Mutations in a minibinder designed against molybdopterin synthase

The target was the catalytic subunit of a bacterial molybdopterin synthase.

Target sequence: MIAITDQPIDHARLTDRVRSTRAGAVCTFLGTTREVTGDRRTDHLDYEAYAGMAEKTLGDLEAEARERWALVDVAIEHRVGRVELGEISVVVAVSAPHRKQAFEACQWLMDTIKEVVPIWKKETWADGSEEWVHPGLDPTPDPPRVDRPTARPAGGVASGRRSGRLEG

Starting binder sequence: MREIPKSNFFVYKGIPYVRYDGEVYQAIGVEEKEDPELGLLYVFSFETKEGIKLVRYNVDSDRVFLLN

The predicted pose of the binder on its target:
């Protein structure tokens, strides 16, 4: 199950979805918003995506993970829009026969999502200033080269155009 | 318009790039379109040494086209 959503993510639902009598392990990763990044305090985040392209890319990553590991099931959901402190921005849930495959695939999926999926964030700091920060990007030495383009940030509609994608 | 290798169009840390004429360019614009026959399309703009290039990504077929 792959989804981009503008709603809070129910991680327990994704974890339960990947459970199976064929799986002896479930690994669930929650990406959450920390109150401090470096020496600055975060007020909130805004995530944006090219939602259709992001969903396609996430599907391709799931397929690659299933080729590399003996997985039972995978569920991935990424939030777009405003995310408050402590809220969940992404969930990756993986089930496998044994724990090693679940841990390895879950880590690989999350690391690769940060690299190749067209999802990015705007950070609003406690002092009211804003800056765009790409997932997994080290702000040194390249932050000026990855400043947000003037193009439409979301590239299109969030997962809201896909009514019923989660619950129907 | 011509099809280009998918490997010349890639996302790195959330940002689309194109490899064109030996150089790599960052996207500066995007337009999303629905086409009745081709499905969901993204047209990205790149400012190259030869001017603005338009690259279309066809989501359903996973194919990439240089429009100009």

All structures and effects described here were predicted, and none was measured.

Round 1 combined K13Y and I52V. The binder's loop residue K13 lay against target E115 and formed backbone hydrogen bonds with E115 and H134, while strand residue I52 made no consistent contact. The pair was predicted to improve binding and became the incumbent. In a shifted pose, Y13 kept those interactions and also reached target K114, G136 and L137, and binder Y12 met E115. The broad aromatic ring probably added packing, although neither mutation was tested alone.

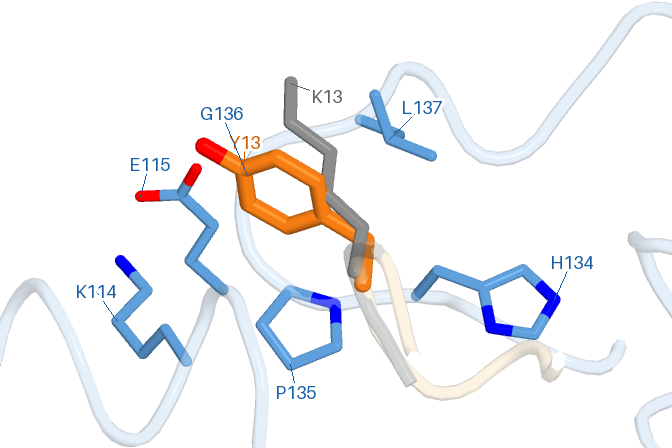
K13Y beside target K114, E115, H134 and L137, with the old side chain gray, the new one orange and target residues blue. Dashes in these pictures mark polar contacts in a single prediction; the text counts only contacts that most of the models share.

Round 2 introduced K6R and Q26E, at loop and strand positions without lasting target contacts. Predicted binding was essentially unchanged, and the incumbent stayed. Neither new residue engaged the target, though the binder moved and its P16 left target Y50.

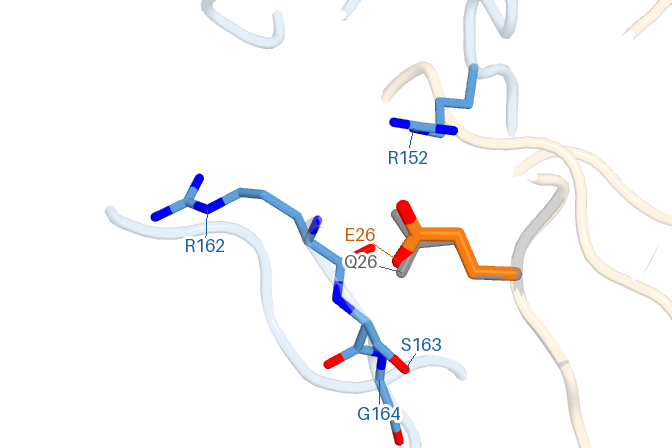
Q26E with target R152, R162 and S163.

In round 3, E31D shortened an acidic strand residue that had no stable target partner. The modelled interaction remained about as strong, so E31 was retained. Aspartate likewise found no partner, and it preserved the charge.

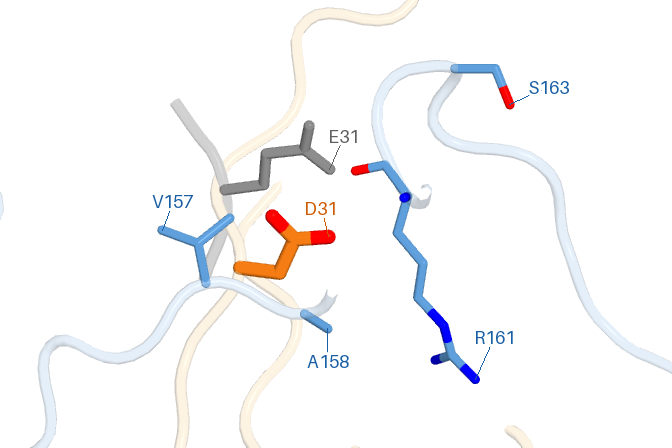
E31D with target V157, A158 and R161.

Round 4 paired Y12R with G14I. Binder strand residue Y12 rested on target E115, and loop residue G14 grazed several target residues, including V117, I119 and W120. The modelled interface deteriorated sharply, and both mutations were dropped. No reliable pose emerged. Isoleucine may have crowded a turn suited to glycine, or the lost tyrosine may have mattered.

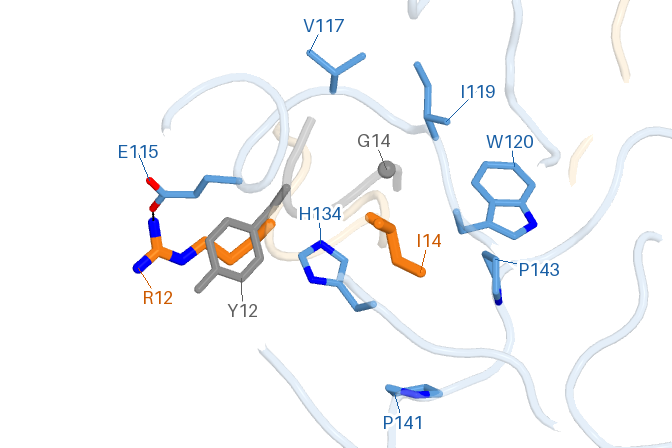
Y12R and G14I with target E115, V117, I119 and W120.

Round 5 tested I15L, on a binder strand where isoleucine touched target H134 and P153. It was predicted to strengthen binding and was carried forward. Leucine kept both partners and added target P149, while a shift brought binder Y17 onto target V146 and binder V30 onto target G155. Branching farther from the backbone probably fitted these rings better.

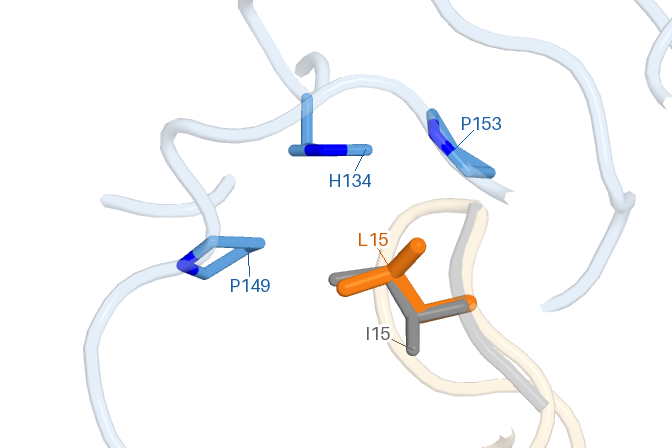
I15L with target H134, P149 and P153.

Round 6 combined L15S and E31I. Binder L15 contacted target H134, P149 and P153, whereas E31 had no regular partner. The pair was predicted to weaken binding greatly and was rejected. S15 lost all of leucine's contacts, and I31 only brushed target G168. Binder Y13 also lost its hydrogen bond to H134. Serine was plausibly too small and polar for this patch, though E31I may have contributed.

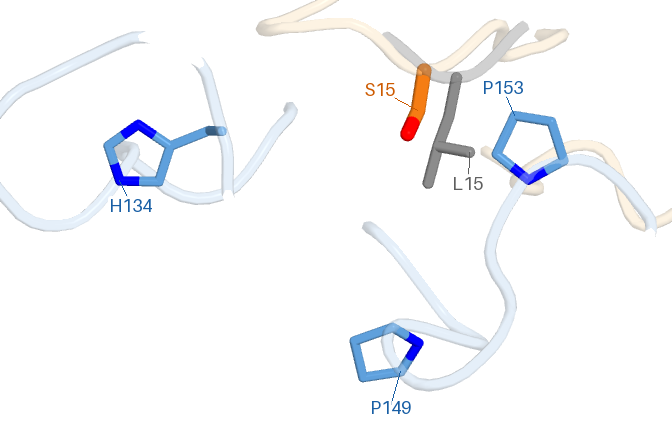
L15S with target H134, P149 and P153.

In round 7, V11M replaced a strand valine seated against target V116 and P118. The modelled interaction got weaker, and valine stayed. Methionine retained these partners and also reached target Y50 and M53, so the contacts alone did not explain the result. A long, flexible side chain may have been harder to accommodate.

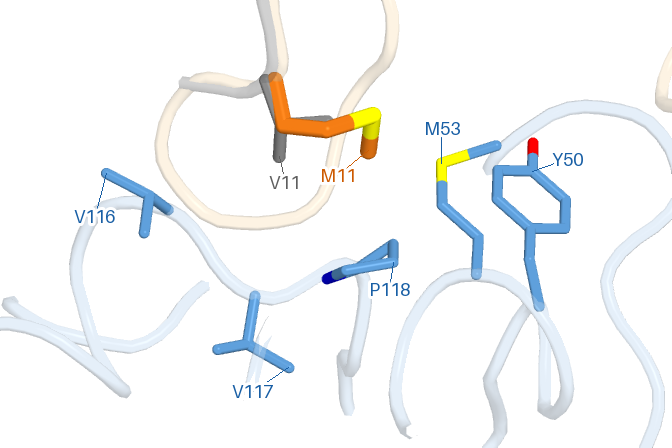
V11M with target Y50, M53, V116 and P118.

Round 8 made two strand positions polar with V11T and V30S. V11 touched target V116 and P118, and V30 touched target Y50, A154 and G155. Together they were predicted to impair binding and were discarded. T11 kept P118 and hydrogen-bonded to the V116 backbone, while S30 held only Y50. Binder Y12, L15 and Y17 also lost contacts. The new bond apparently did not repay the lost nonpolar packing.

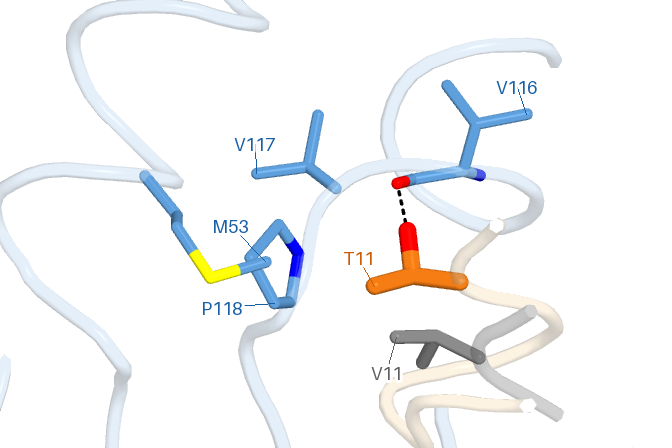
V11T with target M53, V116 and P118.

Round 9 tried L15W, enlarging the residue that lay against target H134, P149 and P153. Predicted binding held about level, leaving leucine in place. Tryptophan kept H134 but exchanged the other partners for target P141 through P144, suggesting that one proline-rich surface could substitute for another.

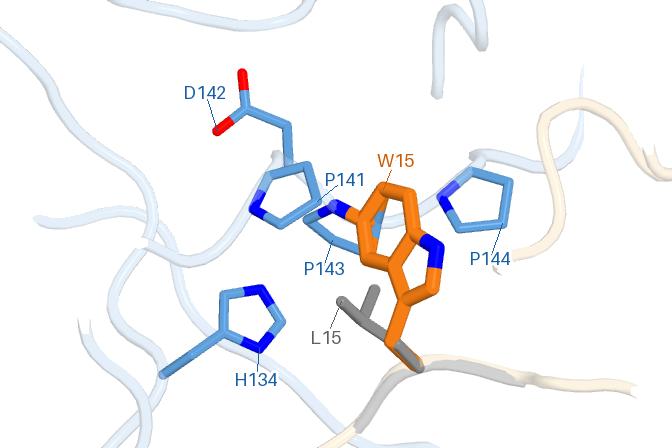
L15W with target H134 and P141 through P144.

Round 10 coupled F10L, at a strand position without sustained target contact, with L15I, replacing the leucine on target H134, P149 and P153. The modelled interaction became much weaker, and the incumbent stood. L10 gained no partner, I15 held only H134, and binder Y12 lost target P143. Reversing round 5 probably explained part of the decline, and F10 may have supported the binder's fold.

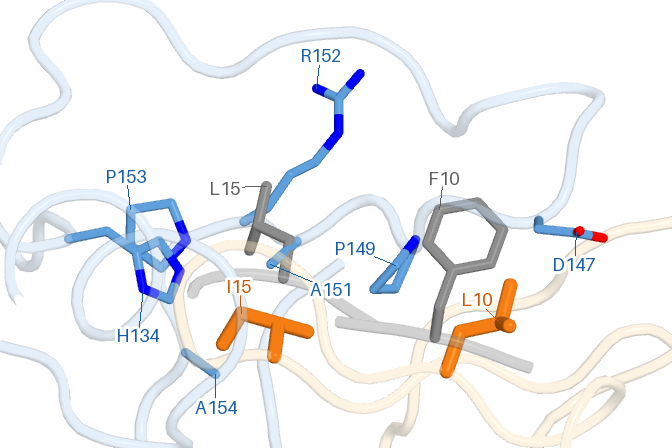
F10L and L15I with target H134, P149 and P153.

Round 11 introduced the strand mutations I28Y and S45D. I28 only grazed target A154, and S45 had no persistent contact. This combination was predicted to boost binding and became the incumbent. Y28 lay against target R148, while D45 stayed unengaged. The binder shifted so that its V11 reached target V117, its L15 reached W120, and its G29 backbone hydrogen-bonded to Y50. In exchange, L15 left target P149 and P153, and Y13 left K114. Aromatic packing against arginine could have favored this pose, but the two mutations were not separated.

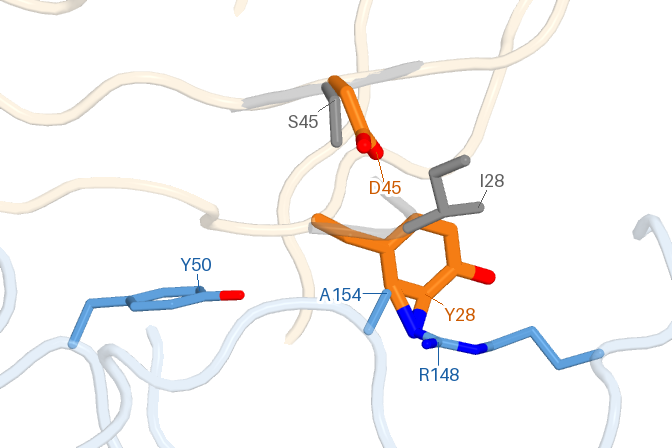
I28Y and S45D with target Y50, R148 and A154.

In round 12, E31T replaced a glutamate that now lightly touched target V157. The modelled interface deteriorated, so the mutation was dropped. T31 had no regular partner, and binder V11, L15 and Y28 lost target V117, W120 and R148, respectively. Since aspartate had been tolerated earlier, negative charge here may have helped indirectly.

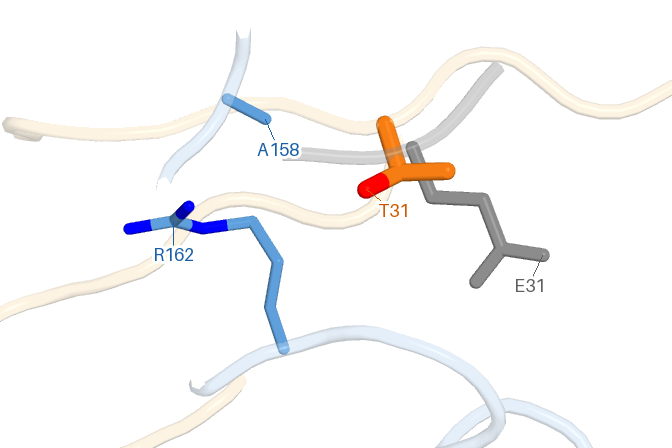
E31T with target A158 and R162.

Round 13 combined R19L and Y28A. Binder strand residue R19 had no consistent target contact, while Y28 rested on target R148. The pair was predicted to diminish binding severely and was not kept. L19 remained unengaged, A28 met target R161 instead, and the contacts gained with V117, W120 and Y50 in round 11 disappeared. Removing the ring may have unsettled that pose, although R19L could also have been responsible.

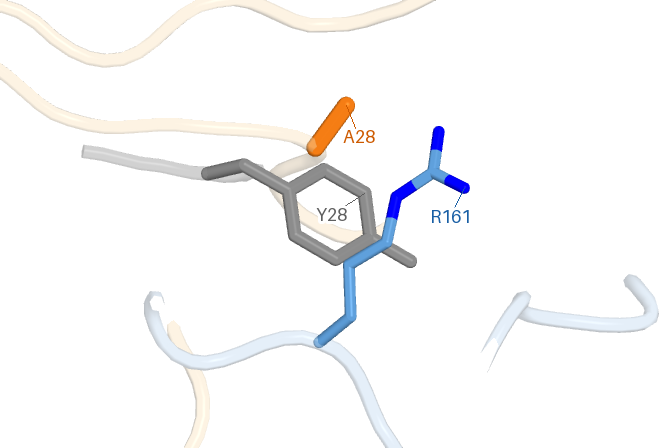
Y28A with target R161.

Round 14 tested Y17S, at a strand position that no longer made a stable target contact. It was predicted to weaken binding, and tyrosine was retained. Serine made no contact either, but the binder shifted and lost packing against target V117, W120 and R148. The effect was presumably indirect, perhaps through reduced support for neighboring binder residues.

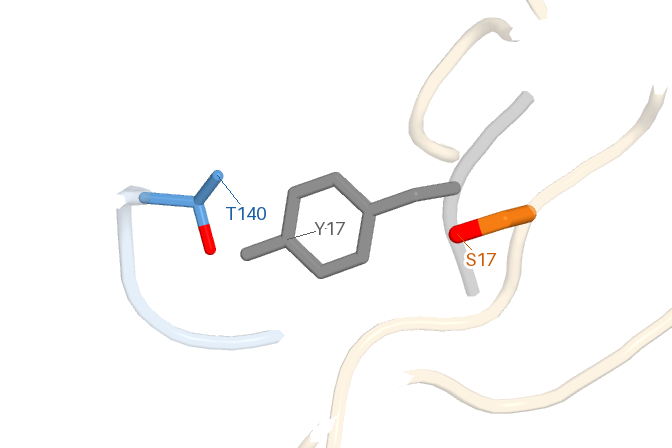
Y17S with target T140.

In round 15, Y42V replaced a strand tyrosine that covered target Y50, G52 and M53 and hydrogen-bonded to the G52 backbone. The modelled interaction weakened, and the incumbent remained. V42 made none of these contacts, and new ones elsewhere in the shifted pose did not compensate. Valine probably lacked the necessary reach, and it had no hydroxyl for the bond.

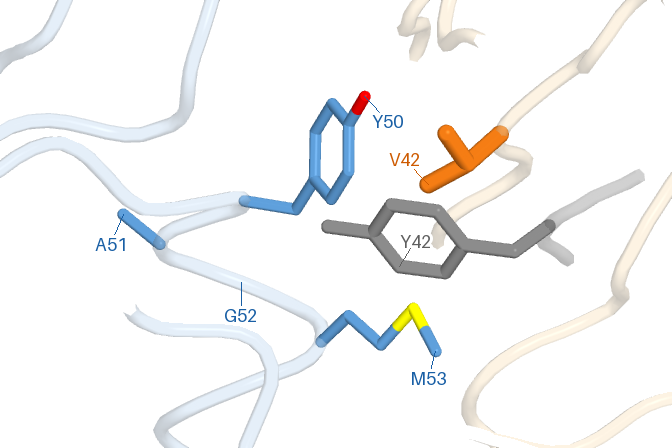
Y42V with target Y50, G52 and M53.

Round 16 applied F9K to a strand residue that leaned on target M53. The mutation was predicted to impair binding greatly and was rejected. K9 did not hold M53, and binder L15 lost target H134 as the pose moved. A charged side chain was probably a poor substitute for a ring against nonpolar methionine.

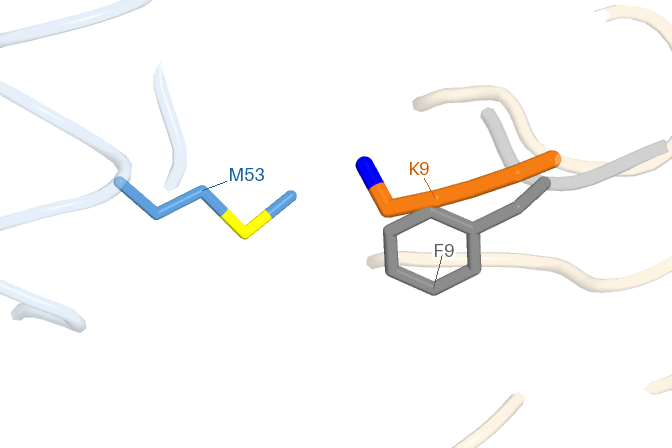
F9K with target M53.

The best design was the incumbent from round 11, carrying K13Y, I15L, I28Y, S45D and I52V. It was predicted to bind far better than the starting binder, and its interface was modelled with confidence.

Final binder sequence: MREIPKSNFFVYYGLPYVRYDGEVYQAYGVEEKEDPELGLLYVFDFETKEGVKLVRYNVDSDRVFLLN

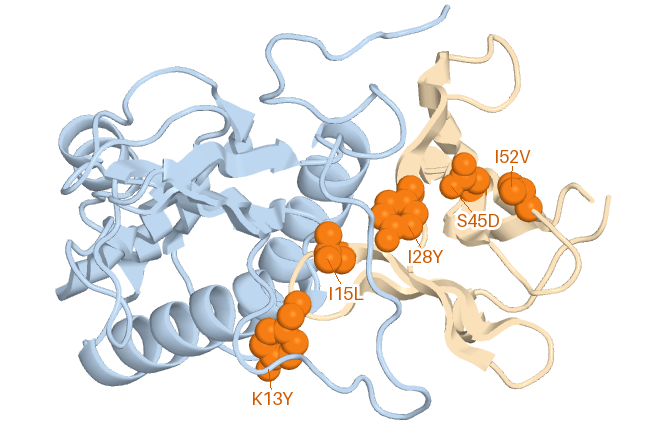
The final complex, with the target pale blue, the binder pale orange and side chains that differ from the start as orange spheres.

Overall, the predictions favored aromatic cover of target Y50 and M53 by binder F9, Y42, F44 and Y57, of which only the first two were tested. They also favored a compact valine at binder position 11 against target V116 to P118, and leucine at 15 against H134 and W120, with tryptophan comparable in an earlier design. Tyrosines at binder positions 13 and 28, each introduced alongside another mutation, suited target E115 and R148. Hydrogen bonds from the binder's Y13 and G29 backbones and from Y42 complemented this packing.

The predictions disfavored lysine at binder position 9, methionine at 11, isoleucine at 15 and valine at 42. In paired mutations, they also argued against making positions 11, 15 and 30 polar, replacing Y12 and G14, or removing R19 and Y28. Finally, they favored keeping Y17 and an acidic residue at binder position 31, although both made little direct contact with the target.